Biochemist: The target is a 4'-phosphopantetheinyl transferase domain-containing protein from Streptomycetaceae: MAGLALAGPTGAVLAAAGDVRELLTRTELDRAGALRSAADRDDFLAAHALVRLCAGRLLGRPAQSLTVVQSCGSCERPHGRPRLVEAPATAVSLAHARGWVAAAAADGPVGVDVEAVDGTDVDWRTAEAVCTGKELAALRSDTHPRRAFLRQWVRKESLVKVGAGTLDEPARLDVPVYGQEPPRWHGWRLLDWGCAQAVGCVAAREEMRLRLLG

The starting binder is this nanobody: AVQLQASGGGFVQPGGSLRLSCAASGFKFYHYKMGWFRQAPGKEREFVSAIEKWDGTTYYADSVKGRFTISRDNSKNTVYLQMNSLRAEDTATYYCAAGYGTAPLKVKNFVYWGQGTQVTVSS

Folding the sequences together gives this model.
Amino acid sequence: MAGLALAGPTGAVLAAAGDVRELLTRTELDRAGALRSAADRDDFLAAHALVRLCAGRLLGRPAQSLTVVQSCGSCERPHGRPRLVEAPATAVSLAHARGWVAAAAADGPVGVDVEAVDGTDVDWRTAEAVCTGKELAALRSDTHPRRAFLRQWVRKESLVKVGAGTLDEPARLDVPVYGQEPPRWHGWRLLDWGCAQAVGCVAAREEMRLRLLG
Amino acid sequence: AVQLQASGGGFVQPGGSLRLSCAASGFKFYHYKMGWFRQAPGKEREFVSAIEKWDGTTYYADSVKGRFTISRDNSKNTVYLQMNSLRAEDTATYYCAAGYGTAPLKVKNFVYWGQGTQVTVSS
Repeated sequence: MAGLALAGPTGAVLAAAGDVRELLTRTELDRAGALRSAADRDDFLAAHALVRLCAGRLLGRPAQSLTVVQSCGSCERPHGRPRLVEAPATAVSLAHARGWVAAAAADGPVGVDVEAVDGTDVDWRTAEAVCTGKELAALRSDTHPRRAFLRQWVRKESLVKVGAGTLDEPARLDVPVYGQEPPRWHGWRLLDWGCAQAVGCVAAREEMRLRLLG
Repeated sequence: AVQLQASGGGFVQPGGSLRLSCAASGFKFYHYKMGWFRQAPGKEREFVSAIEKWDGTTYYADSVKGRFTISRDNSKNTVYLQMNSLRAEDTATYYCAAGYGTAPLKVKNFVYWGQGTQVTVSS
């Protein structure tokens, strides 16, 4: 299996993870403690636990045997891209959004994103700033334009996480339109998923499997 | 209607402190990174600080690092800037701004802007 992605509601993930204090590093626990909202802390803790559950299933290892560290691409800081100490060749990614979390692990670069679906209306000023002309046309014709916008956005974010693009000018990042074009971009595969409450995407070079928890 | 209401500016002596607040309404605050920019007369608007929507990661311009602290409270739709050890060169109008997702910390990548609040550090 080249890669695995897991996603689910924060509460279901926390229930599956058991005692997150026994999984997470002191640095991760300190970062969670600095968040002012209990809901934000729970999302953070769940996402960081989920990446270990995901990588553990891929590697055939217990989640508690995995140490996640984060550093930037050119420096050692706790805020960077997540990496596994015990399996540095395995790439990981994690994301969370208002009660939903996602994680991915693969033998090559992988990026995951998730967004909660929070209404039906698009903020057109934002959409005009961040969408291509093709994306805007698709949104204007869609019966659920908020969901359509978020599907495009999680694709862009997932691709940026693998280093395949930038969000300097997001209206020029010409990702395929969900449901209208093949889910591939310059050799990257896009695995989209969603439910009534959330949408997500995984970007990878290799085939990915996705499992929804809860 | 979208509003970013910045407050907390004023006159202060060098070495003093101020806390700026920015209350947001009319948009889905959780989806946006928040930032502070400043503009002195005759100068271009410059980046001061930003905070990510999802994990609270913070960024600071070199000129304010160690003196300013940004924070946000998603339950109150509010972003804050604690400014300590203020200097005459910190004198400017301070603007809060909202940018979607993880776009870079440039003026062009922020979609919504507040009216600004004046900070004057007199020596």

Structural biologist: All structures and binding effects here are predicted from computer models, not measured.

Biochemist: Numbering sequentially along each chain, binder Tyr112 in CDR3 hydrogen-bonds to target Asp123 and rests against it and Arg125. Does binding rise after changing tyrosine 112 to serine?

Structural biologist: No, predicted binding falls. No reliable pose emerges, but serine is probably too short to replace the ring's contacts.

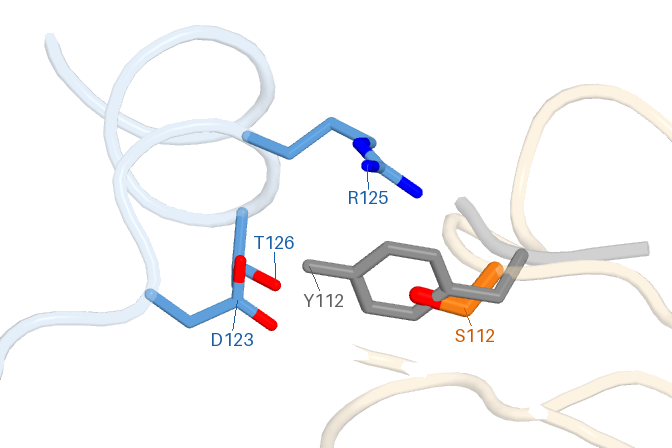
Tyrosine 112 to serine near target Asp123 and Arg125, with the old side chain gray, the new one orange and target residues blue. Each close-up shows one of several predicted models, with close polar atoms joined by dashes; only those that persist from model to model count as bonds in the text.

Biochemist: Binder His31 in CDR1 hydrogen-bonds to target Glu115, Asp118 and Arg146, while Tyr100 in CDR3 lies against target Thr126, Phe149 and Trp153. True or false: histidine 31 to serine with tyrosine 100 to isoleucine changes binding very little.

Structural biologist: False; modelled binding deteriorates. Lost aromatic packing is plausible, but the pose is uncertain and this variant cannot separate the replacements.

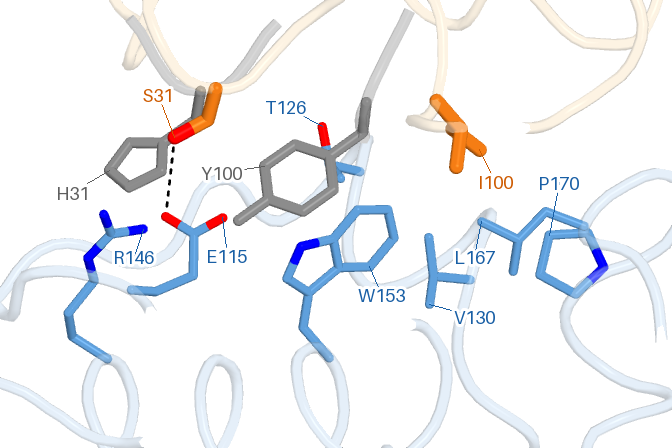
Histidine 31 to serine and tyrosine 100 to isoleucine, with target Glu115, Thr126, Arg146 and Trp153.

Biochemist: Back at the binder ring touching target Asp123 and Arg125, what happens to affinity with tyrosine 112 to lysine?

Structural biologist: Predicted affinity falls sharply. There is no dependable pose; lysine might suit Asp123, but it lacks the ring and may repel Arg125.

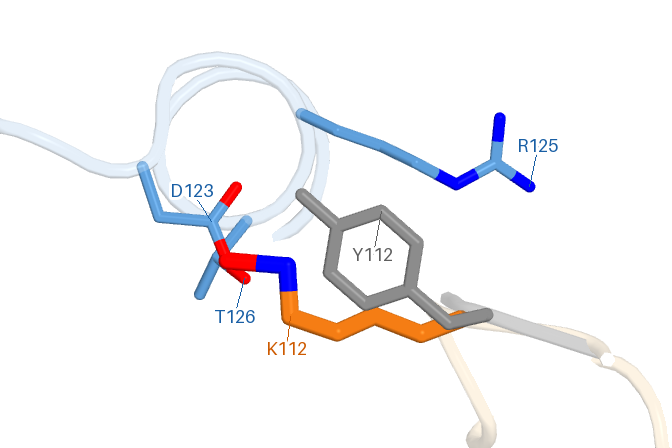
Tyrosine 112 to lysine, with target Asp123, Arg125 and Thr126.

Biochemist: Binder Trp54 in CDR2 leans on target His96. True or false: tryptophan 54 to serine costs some binding.

Structural biologist: False; the predicted gain is large, and this becomes the running best. Ser54 only grazes target Leu35, Asp40 and His96, but binder Lys28, Asn74 and Tyr80 gain packing against target Arg146, Asp40 and Arg36, respectively. Removing the bulky ring may let the binder settle closer.

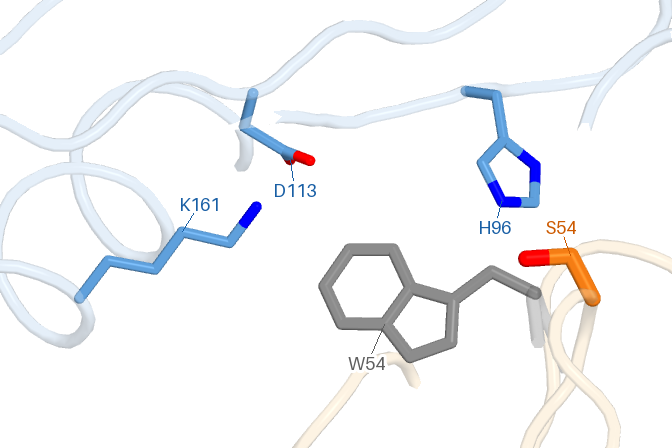
Tryptophan 54 to serine, with target His96, Asp113 and Lys161.

Biochemist: Take binder His31 alone, with its bonds to target Glu115, Asp118 and Arg146. Does binding rise after histidine 31 to serine?

Structural biologist: No, computed binding stays about flat, so the running best stands. Ser31 merely brushes Arg146, and binder Tyr80 leaves target Arg36. Histidine's bonds apparently bring little net benefit.

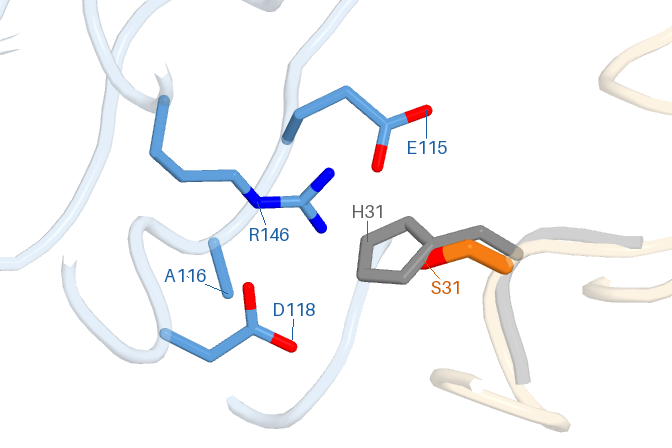
Histidine 31 to serine, with target Glu115, Asp118 and Arg146.

Biochemist: True or false: facing those same charged target residues, histidine 31 to asparagine changes binding very little.

Structural biologist: False; predicted binding improves, and the replacement carries forward. Asn31 keeps hydrogen bonds to target Glu115 and Arg146. Its compact amide both donates and accepts, which may suit this mixed-charge patch with less bulk than histidine and more reach than serine.

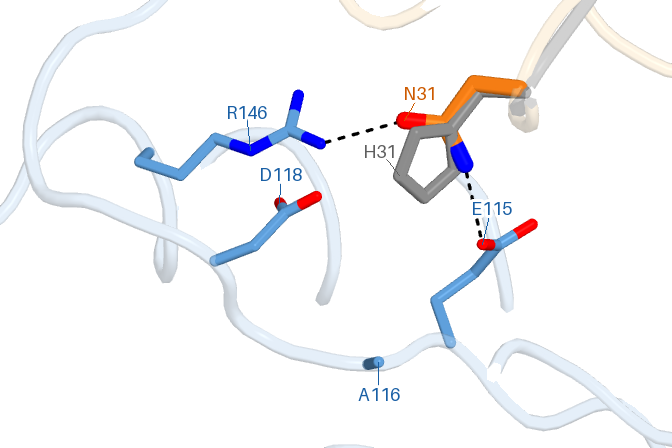
Histidine 31 to asparagine, with target Glu115, Asp118 and Arg146.

Biochemist: Binder Ser54 now skims target Leu35 and His96, and Asn109 in CDR3 hydrogen-bonds to the backbone of target Asp168. What happens with serine 54 to asparagine plus asparagine 109 to tyrosine?

Structural biologist: Predicted affinity holds steady, and the pair is not kept. Asn54 packs against target His96 and bonds to its backbone and side chain. Tyr109 retains the backbone bond and adds packing with target Asp168 and Pro170. However, binder Thr102 loses its hold on target Glu157, so gains and losses may cancel.

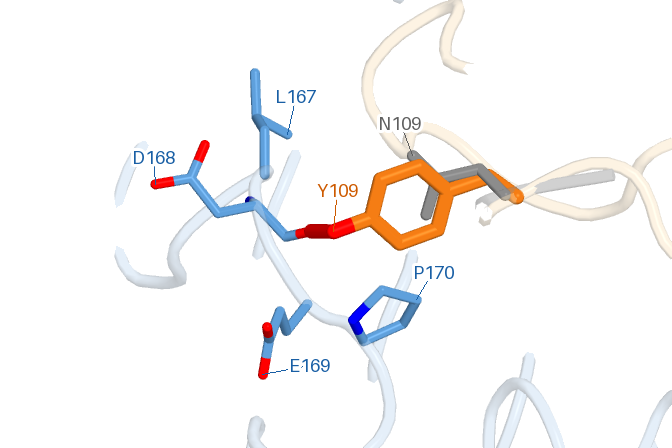
Asparagine 109 to tyrosine, with target Asp168, Glu169 and Pro170.

Biochemist: Binder Tyr32 in CDR1 hydrogen-bonds to target Asp123 and Thr126, also resting on the latter. True or false: tyrosine 32 to arginine costs binding.

Structural biologist: True, the predicted loss is large. Yet Arg32 forms a salt bridge with Asp123 and keeps the Thr126 contacts. Elsewhere, binder Tyr100 shifts from target Thr126 toward Val130 and Pro170, and binder Asn31 and Ser71 lose bonds to target Arg146 and Arg36. That rearrangement may outweigh the attractive charge pairing.

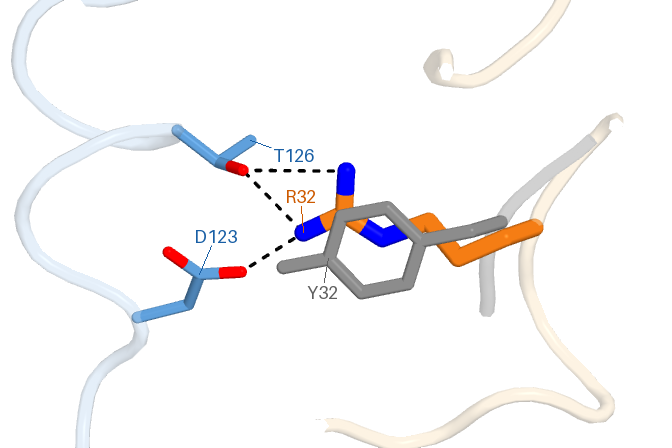
Tyrosine 32 to arginine, with target Asp123 and Thr126.

Biochemist: Binder Thr58 in CDR2 has no lasting contact with the target. Does binding rise after threonine 58 to tryptophan?

Structural biologist: No, it stays flat in the prediction, and threonine remains. Tryptophan finds no consistent partner either, which probably explains the indifference.

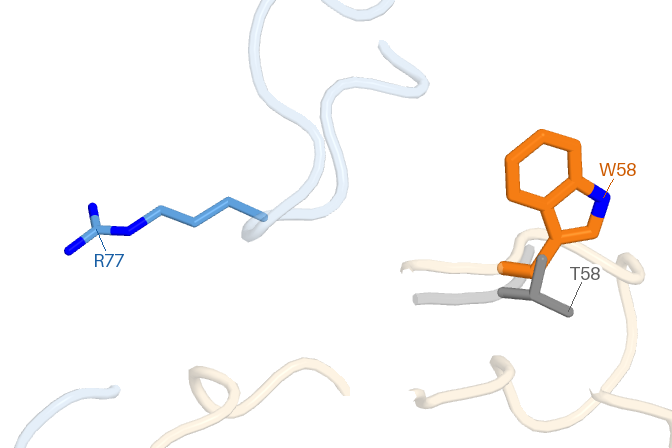
Threonine 58 to tryptophan, with target Arg77.

Biochemist: In CDR3, Tyr100 sits against target Thr126, Phe149 and Trp153, while Ala103 just reaches target Leu167. True or false: tyrosine 100 to asparagine with alanine 103 to arginine makes little difference.

Structural biologist: False; computed binding deteriorates badly. Without a trustworthy pose, I can only suggest that losing a ring, adding a bulky charge, or both, suits this largely nonpolar surface poorly.

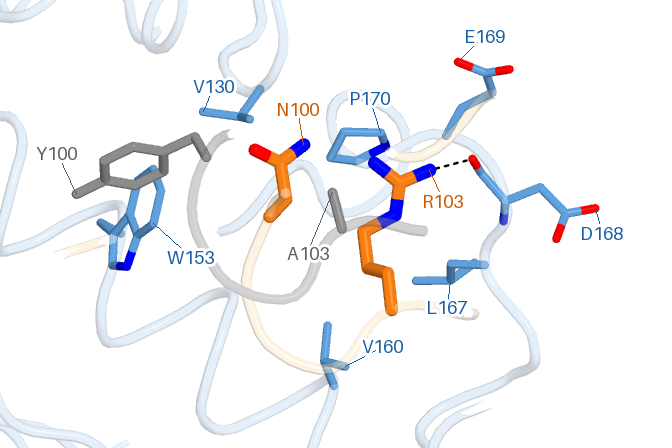
Tyrosine 100 to asparagine and alanine 103 to arginine, with target Val130, Trp153 and Leu167.

Biochemist: Binder Thr102 in CDR3 touches target Glu157, bonding through backbone and side chain, whereas Thr58 has no steady partner. What happens with threonine 58 to alanine plus threonine 102 to tryptophan?

Structural biologist: Predicted affinity drops steeply. Ala58 stays unengaged, and Trp102 trades Glu157 for target Val160. Binder Pro104 and Asn109 lose contacts with target Leu167 and Asp168, respectively. Bulk at 102 may displace the loop, though neither replacement is tested alone.

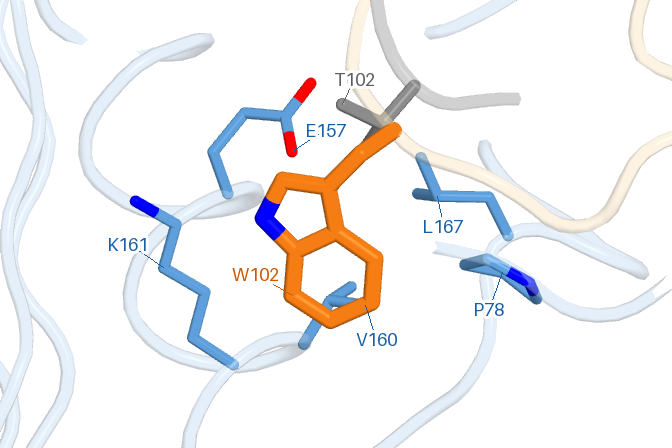
Threonine 102 to tryptophan, with target Glu157, Val160 and Leu167.

Biochemist: Binder Tyr30 in CDR1 lies against target Arg98. True or false: tyrosine 30 to arginine sacrifices some binding.

Structural biologist: True, modelled binding weakens. Arg30 still touches Arg98, bringing like charges together. Binder Asn31 swaps its bonds to target Glu115 and Arg146 for one to Asp118, and binder Lys28 leaves Arg146. Repulsion plausibly unsettles CDR1.

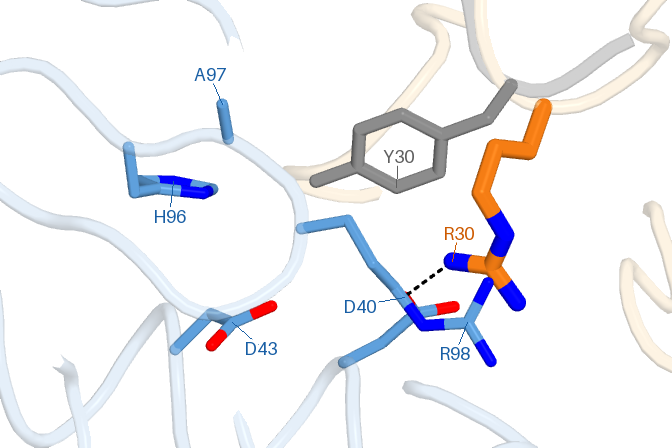
Tyrosine 30 to arginine, with target His96, Ala97 and Arg98.

Biochemist: Binder Ala103 makes only glancing contact with target Leu167. Does binding rise after alanine 103 to leucine?

Structural biologist: No, it is predicted to fall. Leu103 reaches target Val130, Trp153 and Pro170, but binder Thr102 and Asn109 lose backbone-mediated bonds with target Glu157 and Asp168, and binder Tyr32 loses packing against target Thr126. The larger side chain seems to fit at its neighbours' expense.

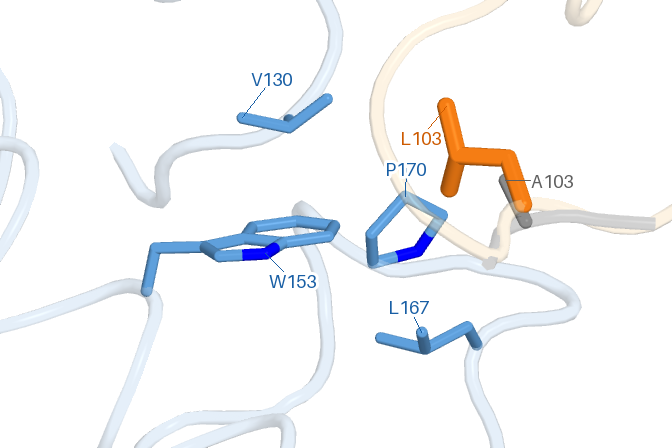
Alanine 103 to leucine, with target Val130, Trp153, Leu167 and Pro170.

Biochemist: Binder Ser54 grazes target Leu35 and His96, and Pro104 in CDR3 rests on target Leu167 and Asp168. True or false: serine 54 to asparagine with proline 104 to asparagine changes binding very little.

Structural biologist: False; predicted binding improves, and both join the running best. Asn54 again packs against and bonds to His96, while Asn104 hydrogen-bonds to Asp168. These polar contacts may outweigh binder Thr102 loosening from target Glu157. The earlier pairing with Asn54 is neutral, hinting that Asn104 matters, but neither is isolated.

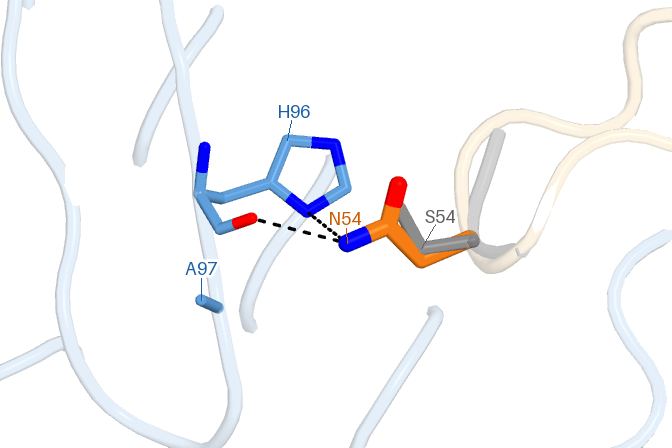
Serine 54 to asparagine, with target His96 and Ala97.

Biochemist: Binder Gly101 in CDR3 lightly touches target Trp153 and Glu157. What happens to affinity with glycine 101 to valine?

Structural biologist: Computed affinity falls sharply. Val101 meets target Leu167 and Pro170, but binder Asn31 loses its bonds to target Glu115 and Arg146, and binder Tyr80 leaves target Arg36. Glycine's small size or backbone freedom may let the whole binder seat properly.

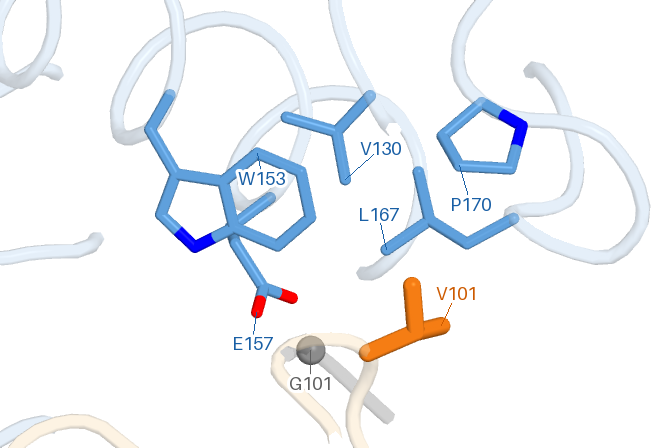
Glycine 101 to valine, with target Trp153, Glu157, Leu167 and Pro170.

Biochemist: Binder Tyr100 still contacts target Thr126, Phe149 and Trp153. True or false: tyrosine 100 to isoleucine alone costs binding.

Structural biologist: True, and the predicted cost is heavy. Ile100 touches target Val130 instead. Binder Asn31 again loses its bonds, and Asn74 stops packing against target Asp40. A branched hydrophobic group apparently cannot replace the ring against these aromatic partners.

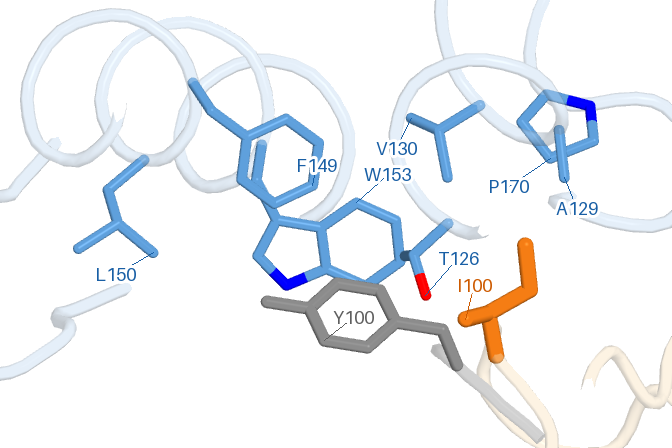
Tyrosine 100 to isoleucine, with target Thr126, Val130, Phe149 and Trp153.

Biochemist: Binder Lys28 in CDR1 lies along target Asp118 and Arg146, and Tyr100 occupies that same aromatic patch. Does binding rise after lysine 28 to asparagine plus tyrosine 100 to threonine?

Structural biologist: No, predicted binding falls greatly. The pose is too uncertain to give contacts. The loss agrees with the other Tyr100 replacements, although Asn28 may contribute.

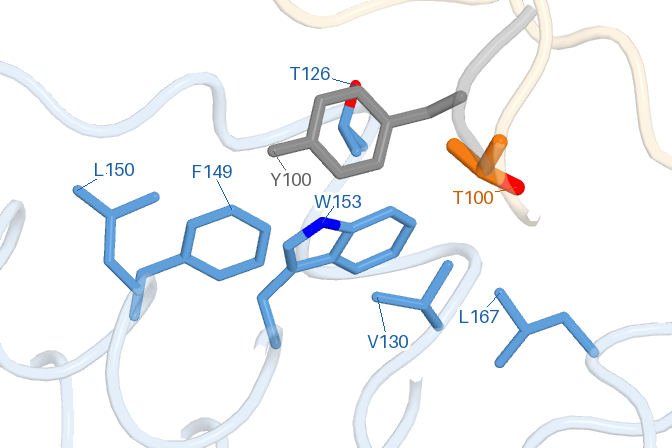
Tyrosine 100 to threonine, with target Thr126, Phe149 and Trp153.

Biochemist: Which variant is best overall?

Structural biologist: The one with asparagine at binder positions 31, 54 and 104. Its interface is confidently modelled, and it is predicted to bind far better than the start: AVQLQASGGGFVQPGGSLRLSCAASGFKFYNYKMGWFRQAPGKEREFVSAIEKNDGTTYYADSVKGRFTISRDNSKNTVYLQMNSLRAEDTATYYCAAGYGTANLKVKNFVYWGQGTQVTVSS

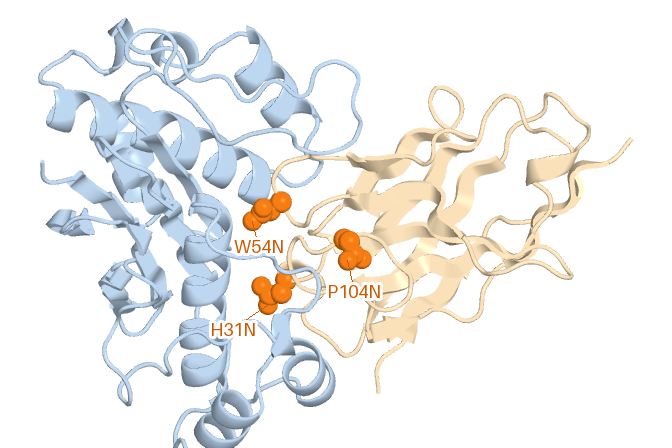
The final complex, with the target pale blue, the binder pale orange and side chains that differ from the start as orange spheres.

Biochemist: What does this target want from a binder?

Structural biologist: The predictions favor binder tyrosines at 100 against target Phe149 and Trp153, at 32 and 112 around target Asp123, and at 30 against target Arg98. They also favor compact polar side chains: asparagine at 31 between target Glu115 and Arg146, and serine or asparagine at 54 beside target His96, the latter together with Asn104 facing target Asp168. Binder position 58 appears to offer little.

They disfavor tryptophan at 54, positive charges replacing the tyrosines at 30, 32 or 112, and extra bulk at 101, 103 and probably 102. In these models, a new local contact often fails to pay when it disturbs the rest of the interface.